The target is phosphopantetheine adenylyltransferase from Sphingopyxis alaskensis, an enzyme of coenzyme A biosynthesis. The site takes in an exposed strand edge and the helices and loops beside it.

Target sequence: MRVGVYPGTFDPITLGHMDIIRRGAKLVDRLVIGVTTNITKSPLFDDDERIAMVKREVAAIEGDIQVVGFNSLLMDFAQREGATVIVRGLRAVADFEYEYQMAGMNQQLNDRIETVFLMADVGLQPIASRLVKEIAIFGGEIHKFVTPAVCKAVIARIAERGLRQGER

Starting binder, 83 residues: SNGRIIIKIPKKDQELIITMKIEDNKKDIIKELEKVEKQLKKFIKENEGDKKLQKQLKDLLKQVEKFLKKVKKEYKEEKKRNQ

Predicted starting complex, target first:
Amino acid sequence: MRVGVYPGTFDPITLGHMDIIRRGAKLVDRLVIGVTTNITKSPLFDDDERIAMVKREVAAIEGDIQVVGFNSLLMDFAQREGATVIVRGLRAVADFEYEYQMAGMNQQLNDRIETVFLMADVGLQPIASRLVKEIAIFGGEIHKFVTPAVCKAVIARIAERGLRQGER
Amino acid sequence: SNGRIIIKIPKKDQELIITMKIEDNKKDIIKELEKVEKQLKKFIKENEGDKKLQKQLKDLLKQVEKFLKKVKKEYKEEKKRNQ
Repeated sequence: MRVGVYPGTFDPITLGHMDIIRRGAKLVDRLVIGVTTNITKSPLFDDDERIAMVKREVAAIEGDIQVVGFNSLLMDFAQREGATVIVRGLRAVADFEYEYQMAGMNQQLNDRIETVFLMADVGLQPIASRLVKEIAIFGGEIHKFVTPAVCKAVIARIAERGLRQGER
Repeated sequence: SNGRIIIKIPKKDQELIITMKIEDNKKDIIKELEKVEKQLKKFIKENEGDKKLQKQLKDLLKQVEKFLKKVKKEYKEEKKRNQ
């Protein structure tokens, strides 16, 4: 059984994440989506909410897909899950040097785990969850970057916390 | 042995695959980057009729060439200091 991990904060999960998850699930027998927990920056959704949201959004994707939280080094998490593959998205504007250096560091920590970069489809460029939140906080439309359910949740949470900014 | 990275680029119902070794010295990193550069240029030539793929390949090539230029500059400076 080949196990892969796909790590992220998923605050929130985006259509770009969904593209990578669908393609990553085909590379392995089991894809473990690792949701980073106990993050130091104020997340829009807490740990349990992000895990639940990811579970709901990926439920219709075929394959053995697991969603778990983790609060450790990525390579320790990958080892605990029995993974031999780390899946990462590679955006068109991503710094290739940075990703090469990160892969090199991970190789030094565990040489039995390979990193596979999935280059984003041109029409589904991965957008950082931070940018989705910023657009929504200023009243911009985010429906192009997230599912309708996630869009509604983001807008509701911003209103609930009084985070909306900008004119008027 | 050294590790590697694998880059998968979508091509309709298939994919193009680039494998690059992870190296620990600038001379060998340059060699790997030049190999990847040549492979990307070959893919670009072989896929001229696919505009979406062309854009993805050219964007990746630009990033690879940026990194290659940086490593070459650093290697040249390192050689001067060690002479």

The binder's first strand pairs with the target strand running from Thr115 to Met119. Its second strand, the loop after it and its second helix meet the surface around the target's Phe96 and Tyr100. All structures and binding effects here come from computation, and none are measured. Each mutant is made from the baseline, the best design so far, and compared with it.

## Mutant 1: position 5

Valine goes in place of the binder's Ile5, a first-strand residue that rests against the target's Phe96 and Phe117. The mutant ranks about the same and is not kept. Val5 still reaches Phe117 but loses Phe96, a contact that seems dispensable while other binder residues cover that ring.

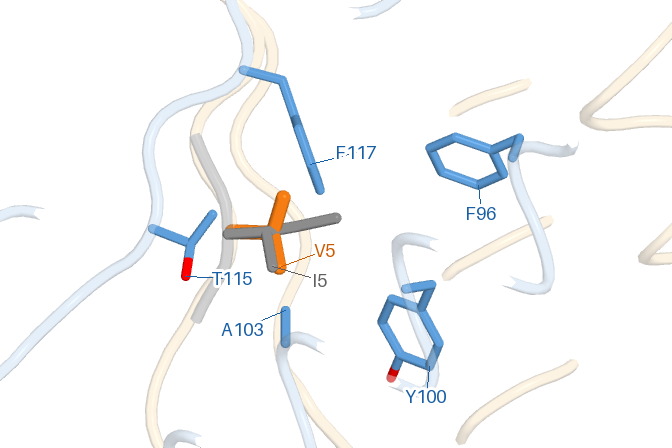
Valine in place of Ile5 near the target's Phe96 and Phe117, with the old side chain gray, the new one orange and target residues blue. Only one of the repeated predictions is pictured each time, with dashes for its possible hydrogen bonds; the text follows the consensus of the predictions, so the two can differ.

## Mutant 2: position 4

This mutant has glutamine in place of Arg4, which forms a salt bridge from the first strand to the target's Glu114. The modelled interaction is essentially unchanged, so the baseline stays. Gln4 only grazes the target's Glu114 and Thr115. The salt bridge apparently adds little, as is common for charge pairs open to water.

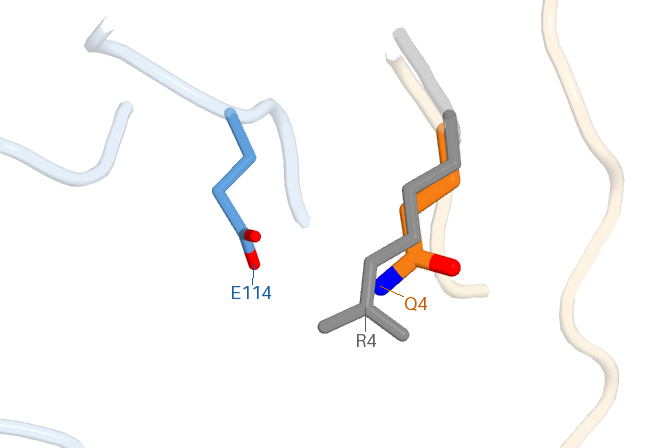
Glutamine in place of Arg4, with the target's Glu114.

## Mutant 3: positions 4 and 63

Tyrosine in place of Arg4, the partner of the target's Glu114, comes with isoleucine in place of Gln63, a second-helix residue that brushes the target from Ala92 to Phe96. The pair ranks worse and is dropped.

Tyr4 makes little contact. Ile63 settles against the target's Val93 and Phe96, but the binder's Val64 loses Phe96 and its Pro10 loses Met119. The new packing may displace existing packing, though neither mutation can be blamed separately.

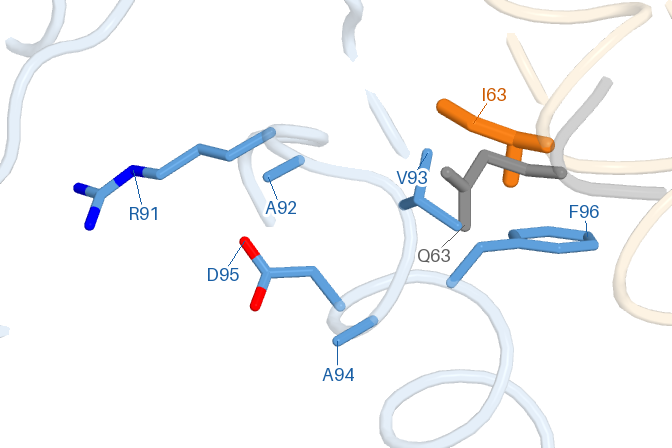
Isoleucine in place of Gln63, with the target's Arg91 to Phe96.

## Mutant 4: positions 59 and 67

The second helix receives phenylalanine in place of Asp59, which touches the target's Ala92, and lysine in place of Phe67, which lies against the target's Phe96, Glu97 and Tyr100. The modelled interaction gets much weaker, and the mutant is discarded.

Phe59 adds contact with the target's Val93, but Lys67 keeps only Glu97. The binder's Ile5 and Ile7 lose Phe96, and its Lys21 loses a backbone hydrogen bond to Tyr100. Removing a ring from this aromatic cluster is a plausible cause, although Phe59 may contribute.

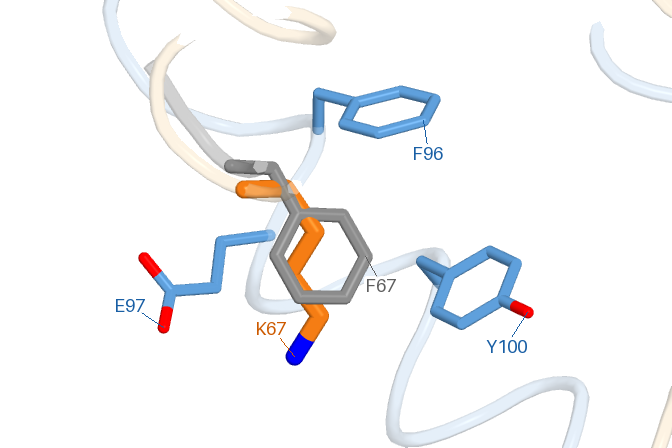
Lysine in place of Phe67, with the target's Phe96, Glu97 and Tyr100.

## Mutant 5: position 60

Proline goes in place of Leu60, which touches the target's Met119 from the second helix. It ranks worse and is not kept. Pro60 still meets Met119, and the binder's Glu15 gains a salt bridge to the target's Arg23, so the contacts do not explain the decline. Proline has no backbone amide hydrogen and probably strains the helix.

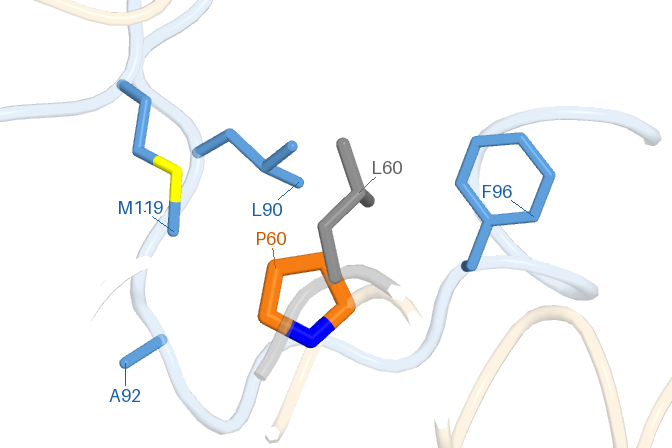
Proline in place of Leu60, with the target's Leu90, Ala92, Phe96 and Met119.

## Mutant 6: position 59

Here asparagine stands in place of Asp59, the helix residue next to the target's Ala92. The ranking hardly moves, and the baseline stays. Asn59 has a similar shape and makes the same contact, suggesting that the negative charge matters little here.

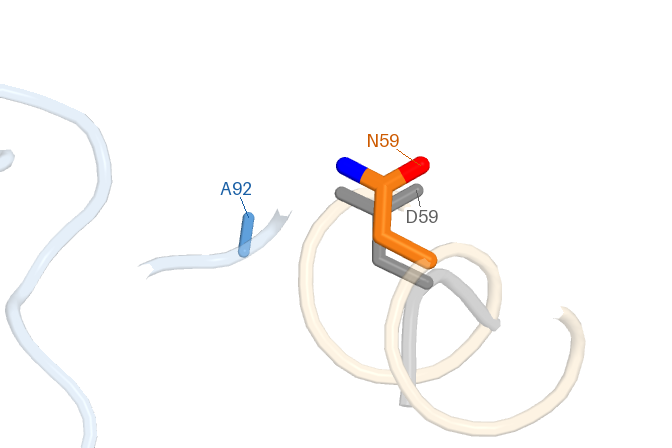
Asparagine in place of Asp59, with the target's Ala92.

## Mutant 7: positions 8 and 56

The mutations are isoleucine in place of Lys8 and leucine in place of Gln56. Lys8, in the first strand, lies against the target's Leu27, Val116 and Leu118, and its backbone pairs with Phe117 and Met119. Gln56, in the second helix, touches the target's Val122 and hydrogen-bonds to the backbone of Ala120. The modelled interaction gets stronger, and both mutations enter the baseline.

Ile8 keeps the lysine's contacts, while Leu56 retains Val122 and trades the hydrogen bond for contact with Met119. Both put hydrocarbon against a nonpolar surface, and isoleucine also suits a strand. Either or both could account for the gain.

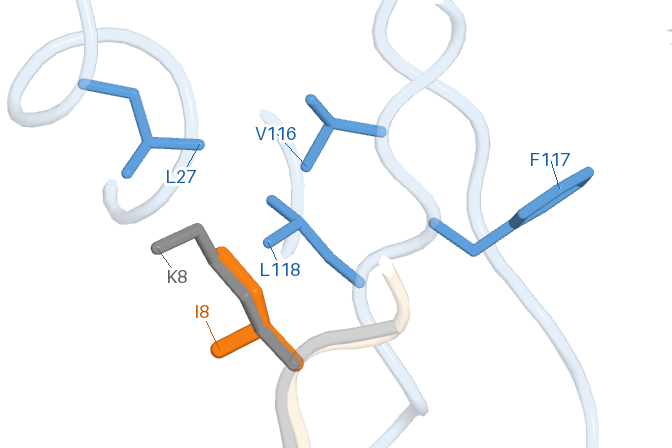
Isoleucine in place of Lys8, with the target's Leu27, Val116, Phe117 and Leu118.

## Mutant 8: positions 23 and 24

A binder loop takes alanine in place of Glu23, whose backbone hydrogen-bonds to the target's Tyr100, and glycine in place of Asp24, which has no lasting target contact. This ranks level with the baseline and is not adopted. Ala23 preserves the backbone bond and Gly24 stays clear of the target, so neither acidic side chain appears necessary.

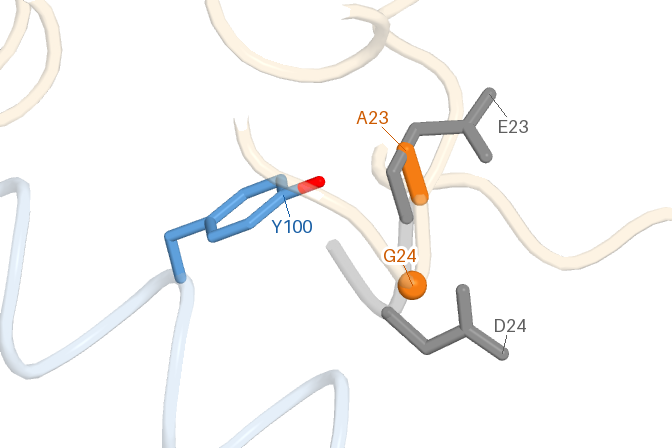
Alanine in place of Glu23 and glycine in place of Asp24, with the target's Tyr100.

## Mutant 9: positions 10 and 22

Tyrosine goes in place of Pro10, a loop residue touching the target's Met119. Valine goes in place of Ile22, a loop residue against the target's Ala103, Gly104 and Gln107. The result ranks worse and is set aside.

Tyr10 reaches the target's Arg23 and Leu118 and pairs its backbone with Met119, while Val22 lies against Tyr100 and Ala103. The binder's N-terminal end also gains hydrogen bonds. However, its Ile5 and Ile7 both leave the target's Phe96, so the gains at the edges may come at the expense of central packing.

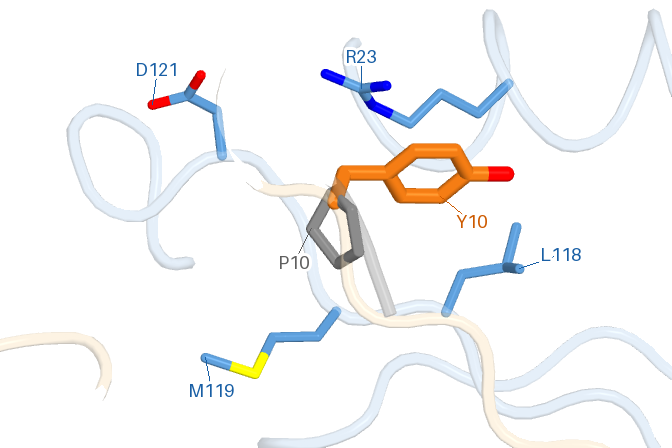
Tyrosine in place of Pro10, with the target's Arg23, Leu118, Met119 and Asp121.

## Mutant 10: position 80

Alanine goes in place of Lys80, which sits late in the second helix without steady target contact. The modelled interaction stays much as it was, and so does the baseline. Ala80 is also away from the interface, which probably explains the indifference.

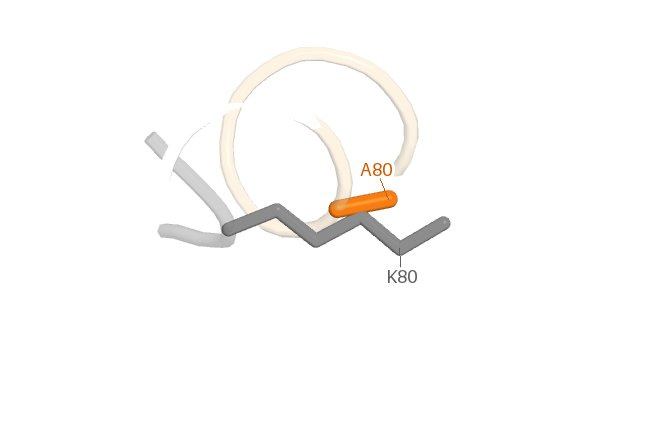
Alanine in place of Lys80, with no target residue near enough to draw.

## Mutant 11: positions 56 and 67

Methionine in place of Leu56, which touches the target's Met119 and Val122, is combined with lysine in place of Phe67, the ring against the target's Phe96, Glu97 and Tyr100. The combination ranks far worse and is dropped.

Both new residues keep the old partners, and Lys67 adds a salt bridge to Glu97. Yet the binder's Ile5 loses Phe96, and its Lys21 and Glu23 lose their backbone bonds to Tyr100. The resemblance to mutant 4 suggests that a flexible, charged chain cannot support this region as the ring does, though the lysine is again not tested alone.

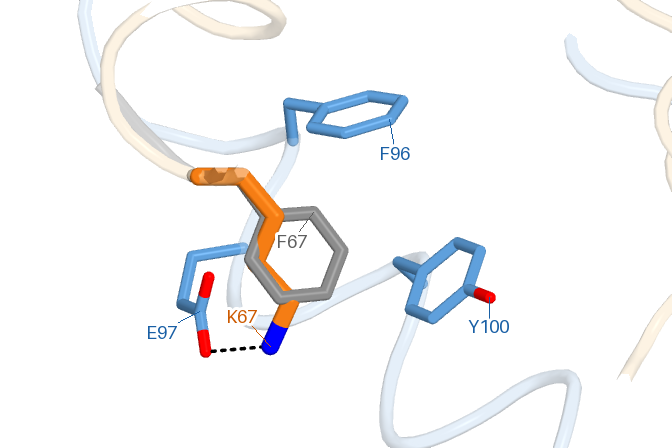
Lysine in place of Phe67, with the target's Phe96, Glu97 and Tyr100.

## Mutant 12: positions 23 and 29

This mutant has alanine in place of Glu23, whose backbone bonds to the target's Tyr100, and leucine in place of Ile29, which touches the same tyrosine from the first helix. It ranks better and becomes the baseline.

Both contacts with Tyr100 persist, and small losses elsewhere leave the gain unexplained by contacts. Leucine favors helices more than isoleucine does and may fit the ring better. The neutral result with Ala23 in mutant 8 hints at Leu29 as the cause, without isolating it.

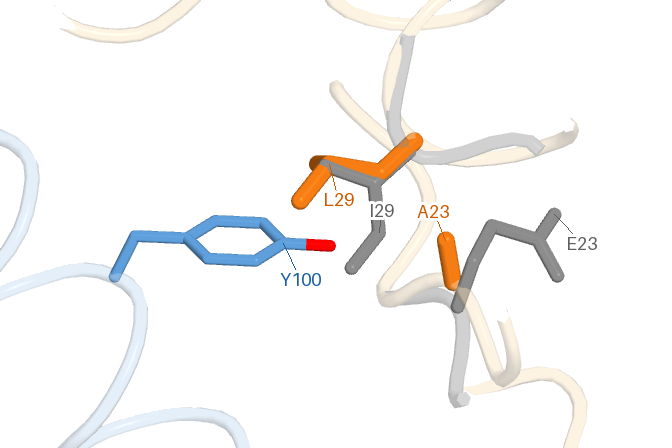
Alanine in place of Glu23 and leucine in place of Ile29, with the target's Tyr100.

## Mutant 13: positions 29 and 67

Isoleucine returns in place of Leu29, beside the target's Tyr100, and leucine goes in place of Phe67, against the target's Phe96, Glu97 and Tyr100. The modelled interaction weakens sharply, and neither mutation is kept.

Leu67 touches the same residues as the ring did, but Ile29 only skims Tyr100. The binder's Lys21 and Ala23 lose their backbone bonds to that tyrosine, and its Ile5 loses Phe96. Together, the mutations probably leave Tyr100 poorly supported.

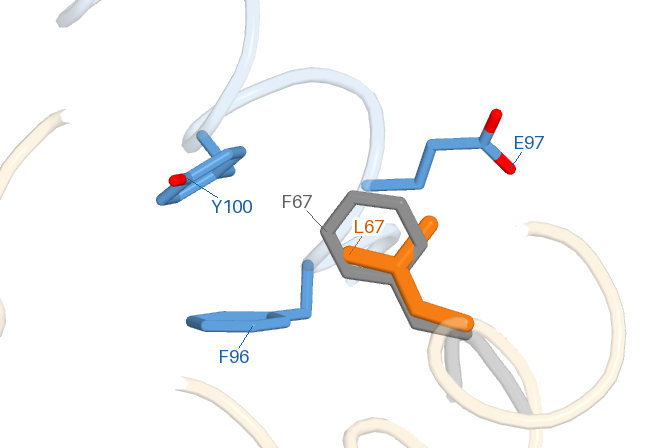
Leucine in place of Phe67, with the target's Phe96, Glu97 and Tyr100.

## Mutant 14: position 70

Arginine goes in place of Lys70, a second-helix residue that lies along the target's Glu97 and forms a salt bridge with it. There is no clear change in rank, so lysine stays. Arg70 keeps the salt bridge with less packing, and either positive side chain seems adequate.

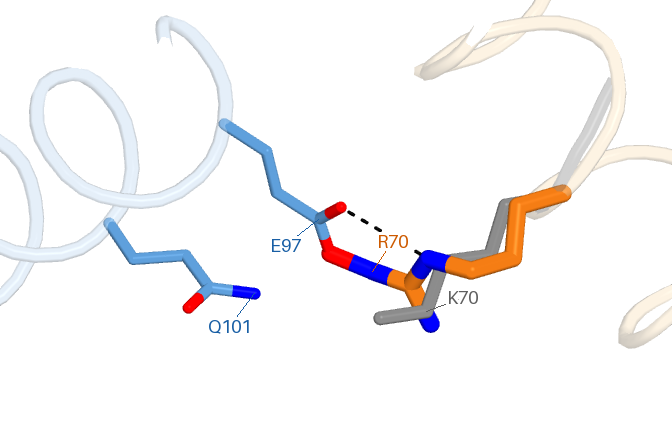
Arginine in place of Lys70, with the target's Glu97 and Gln101.

## Mutant 15: positions 8 and 29

Leucine in place of Ile8, on the target's Leu27, Val116 and Leu118, accompanies phenylalanine in place of Leu29, on the target's Tyr100. The modelled interaction gets weaker, and the baseline holds.

Both new residues keep the old contacts, but the binder's Ile5 and Met20 lose the target's Phe96, while its Pro10 and Glu15 gain the target's Arg23. The bulkier Phe29 may shift the binder, or leucine may suit the strand less well; this mutant cannot separate the two.

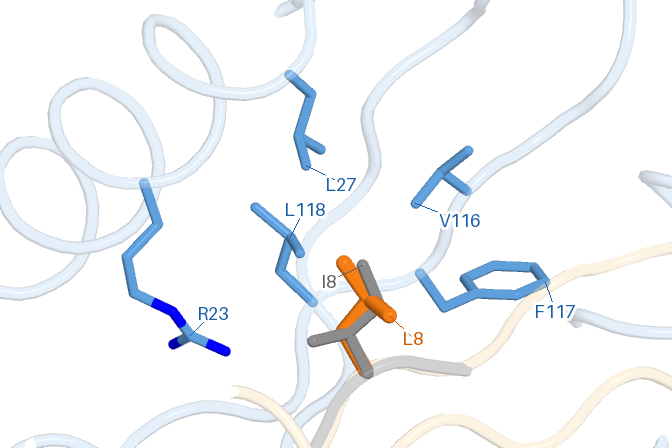
Leucine in place of Ile8, with the target's Arg23, Leu27 and Val116 to Leu118.

## Mutant 16: position 60

Phenylalanine goes in place of Leu60, the helix residue touching the target's Met119. This mutant ranks better and is carried forward.

Phe60 keeps Met119 and also reaches the target's Leu90 and Phe96. Nearby, the binder's Asp59 gains the target's Val93, and its Gln63 gains Val93 and Ala94. The ring likely fills a hydrophobic hollow that leucine only partly occupies, without the helix strain expected from proline.

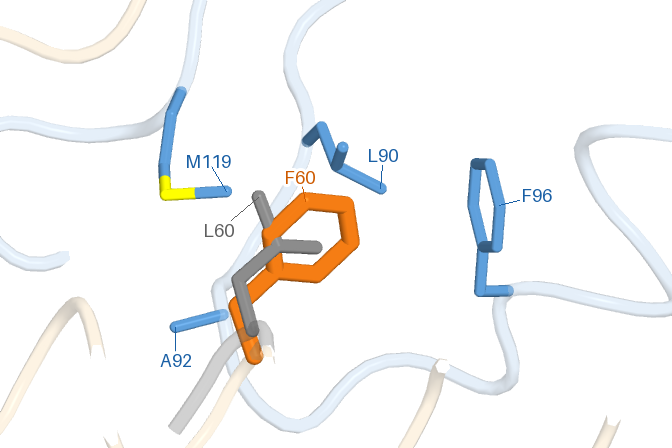
Phenylalanine in place of Leu60, with the target's Leu90, Ala92, Phe96 and Met119.

## Mutant 17: position 8

Aspartate goes in place of Ile8, which covers the target's Leu27, Val116 and Leu118. The modelled interaction becomes weaker, so isoleucine stays.

Asp8 preserves the strand pairing and the Leu118 contact, and gains a salt bridge and a hydrogen bond with the target's Arg23. It loses Leu27 and Val116. The polar gains apparently cannot repay the cost of uncovering that patch and placing a charge beside it.

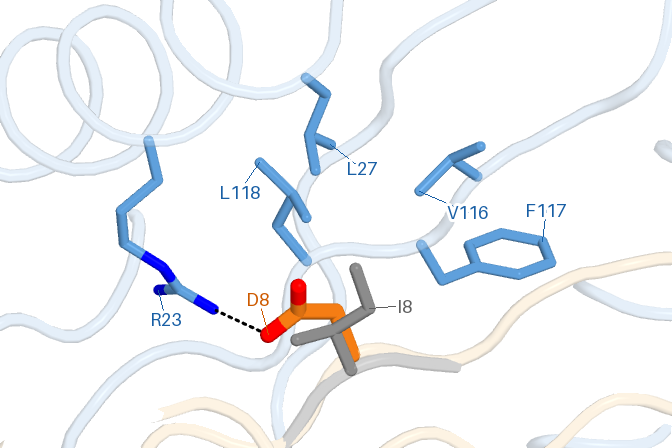
Aspartate in place of Ile8, with the target's Arg23, Leu27 and Val116 to Leu118.

## Mutant 18: positions 5 and 67

Leucine goes in place of both Ile5, which touches the target's Phe96 and Phe117, and Phe67, which touches the target's Phe96, Glu97 and Tyr100. The mutant ranks worse and is not adopted.

Leu5 keeps Phe117 but swaps Phe96 for Tyr100, while Leu67 loses Tyr100. Since position 5 gives up Phe96 without penalty in mutant 1, the missing ring at 67 is the likelier cause, though Leu5 may play a part.

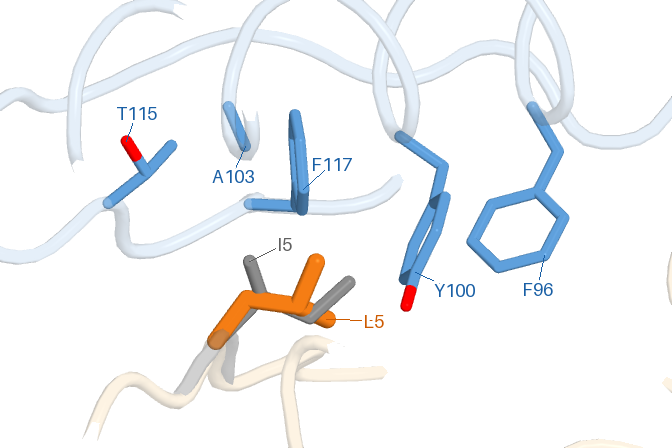
Leucine in place of Ile5, with the target's Phe96, Tyr100, Ala103, Thr115 and Phe117.

## The resulting design

The best design overall is mutant 16, which carries Ile8, Ala23, Leu29, Leu56 and Phe60. It ranks far better than the start, and its interface is predicted with confidence.

Final sequence: SNGRIIIIIPKKDQELIITMKIADNKKDLIKELEKVEKQLKKFIKENEGDKKLQKLLKDFLKQVEKFLKKVKKEYKEEKKRNQ

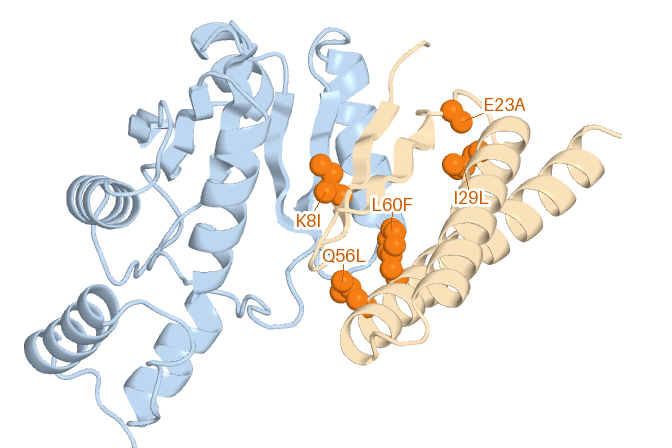
The whole final complex, with the target pale blue, the binder pale orange and side chains that differ from the start as orange spheres.

## What the predictions favor

The predictions favor a paired strand flanked by close hydrophobic packing. The backbones of the binder's Ile6 and Ile8 bond along the target's Thr115, Phe117 and Met119. Isoleucine at binder position 8 suits the target's Leu27, Val116 and Leu118, and leucine at 56 is part of a favorable pair, lying against the target's Val122.

The target's Phe96 and Tyr100 anchor the rest of the modelled interface. Phenylalanine at binder position 60, reaching the target's Leu90, Phe96 and Met119, is the clearest single gain. Phenylalanine at 67 appears worth keeping: every mutant without it ranks worse, although each carries another mutation. The target's Tyr100 is best served by leucine at binder position 29 and intact backbone bonds from 21 and 23.

Binder positions 4, 5, 24, 59, 70 and 80 tolerate at least modest changes. The predictions argue against proline at helix position 60, aspartate at 8, and trading packing around the target's Phe96 and Tyr100 for peripheral salt bridges or hydrogen bonds.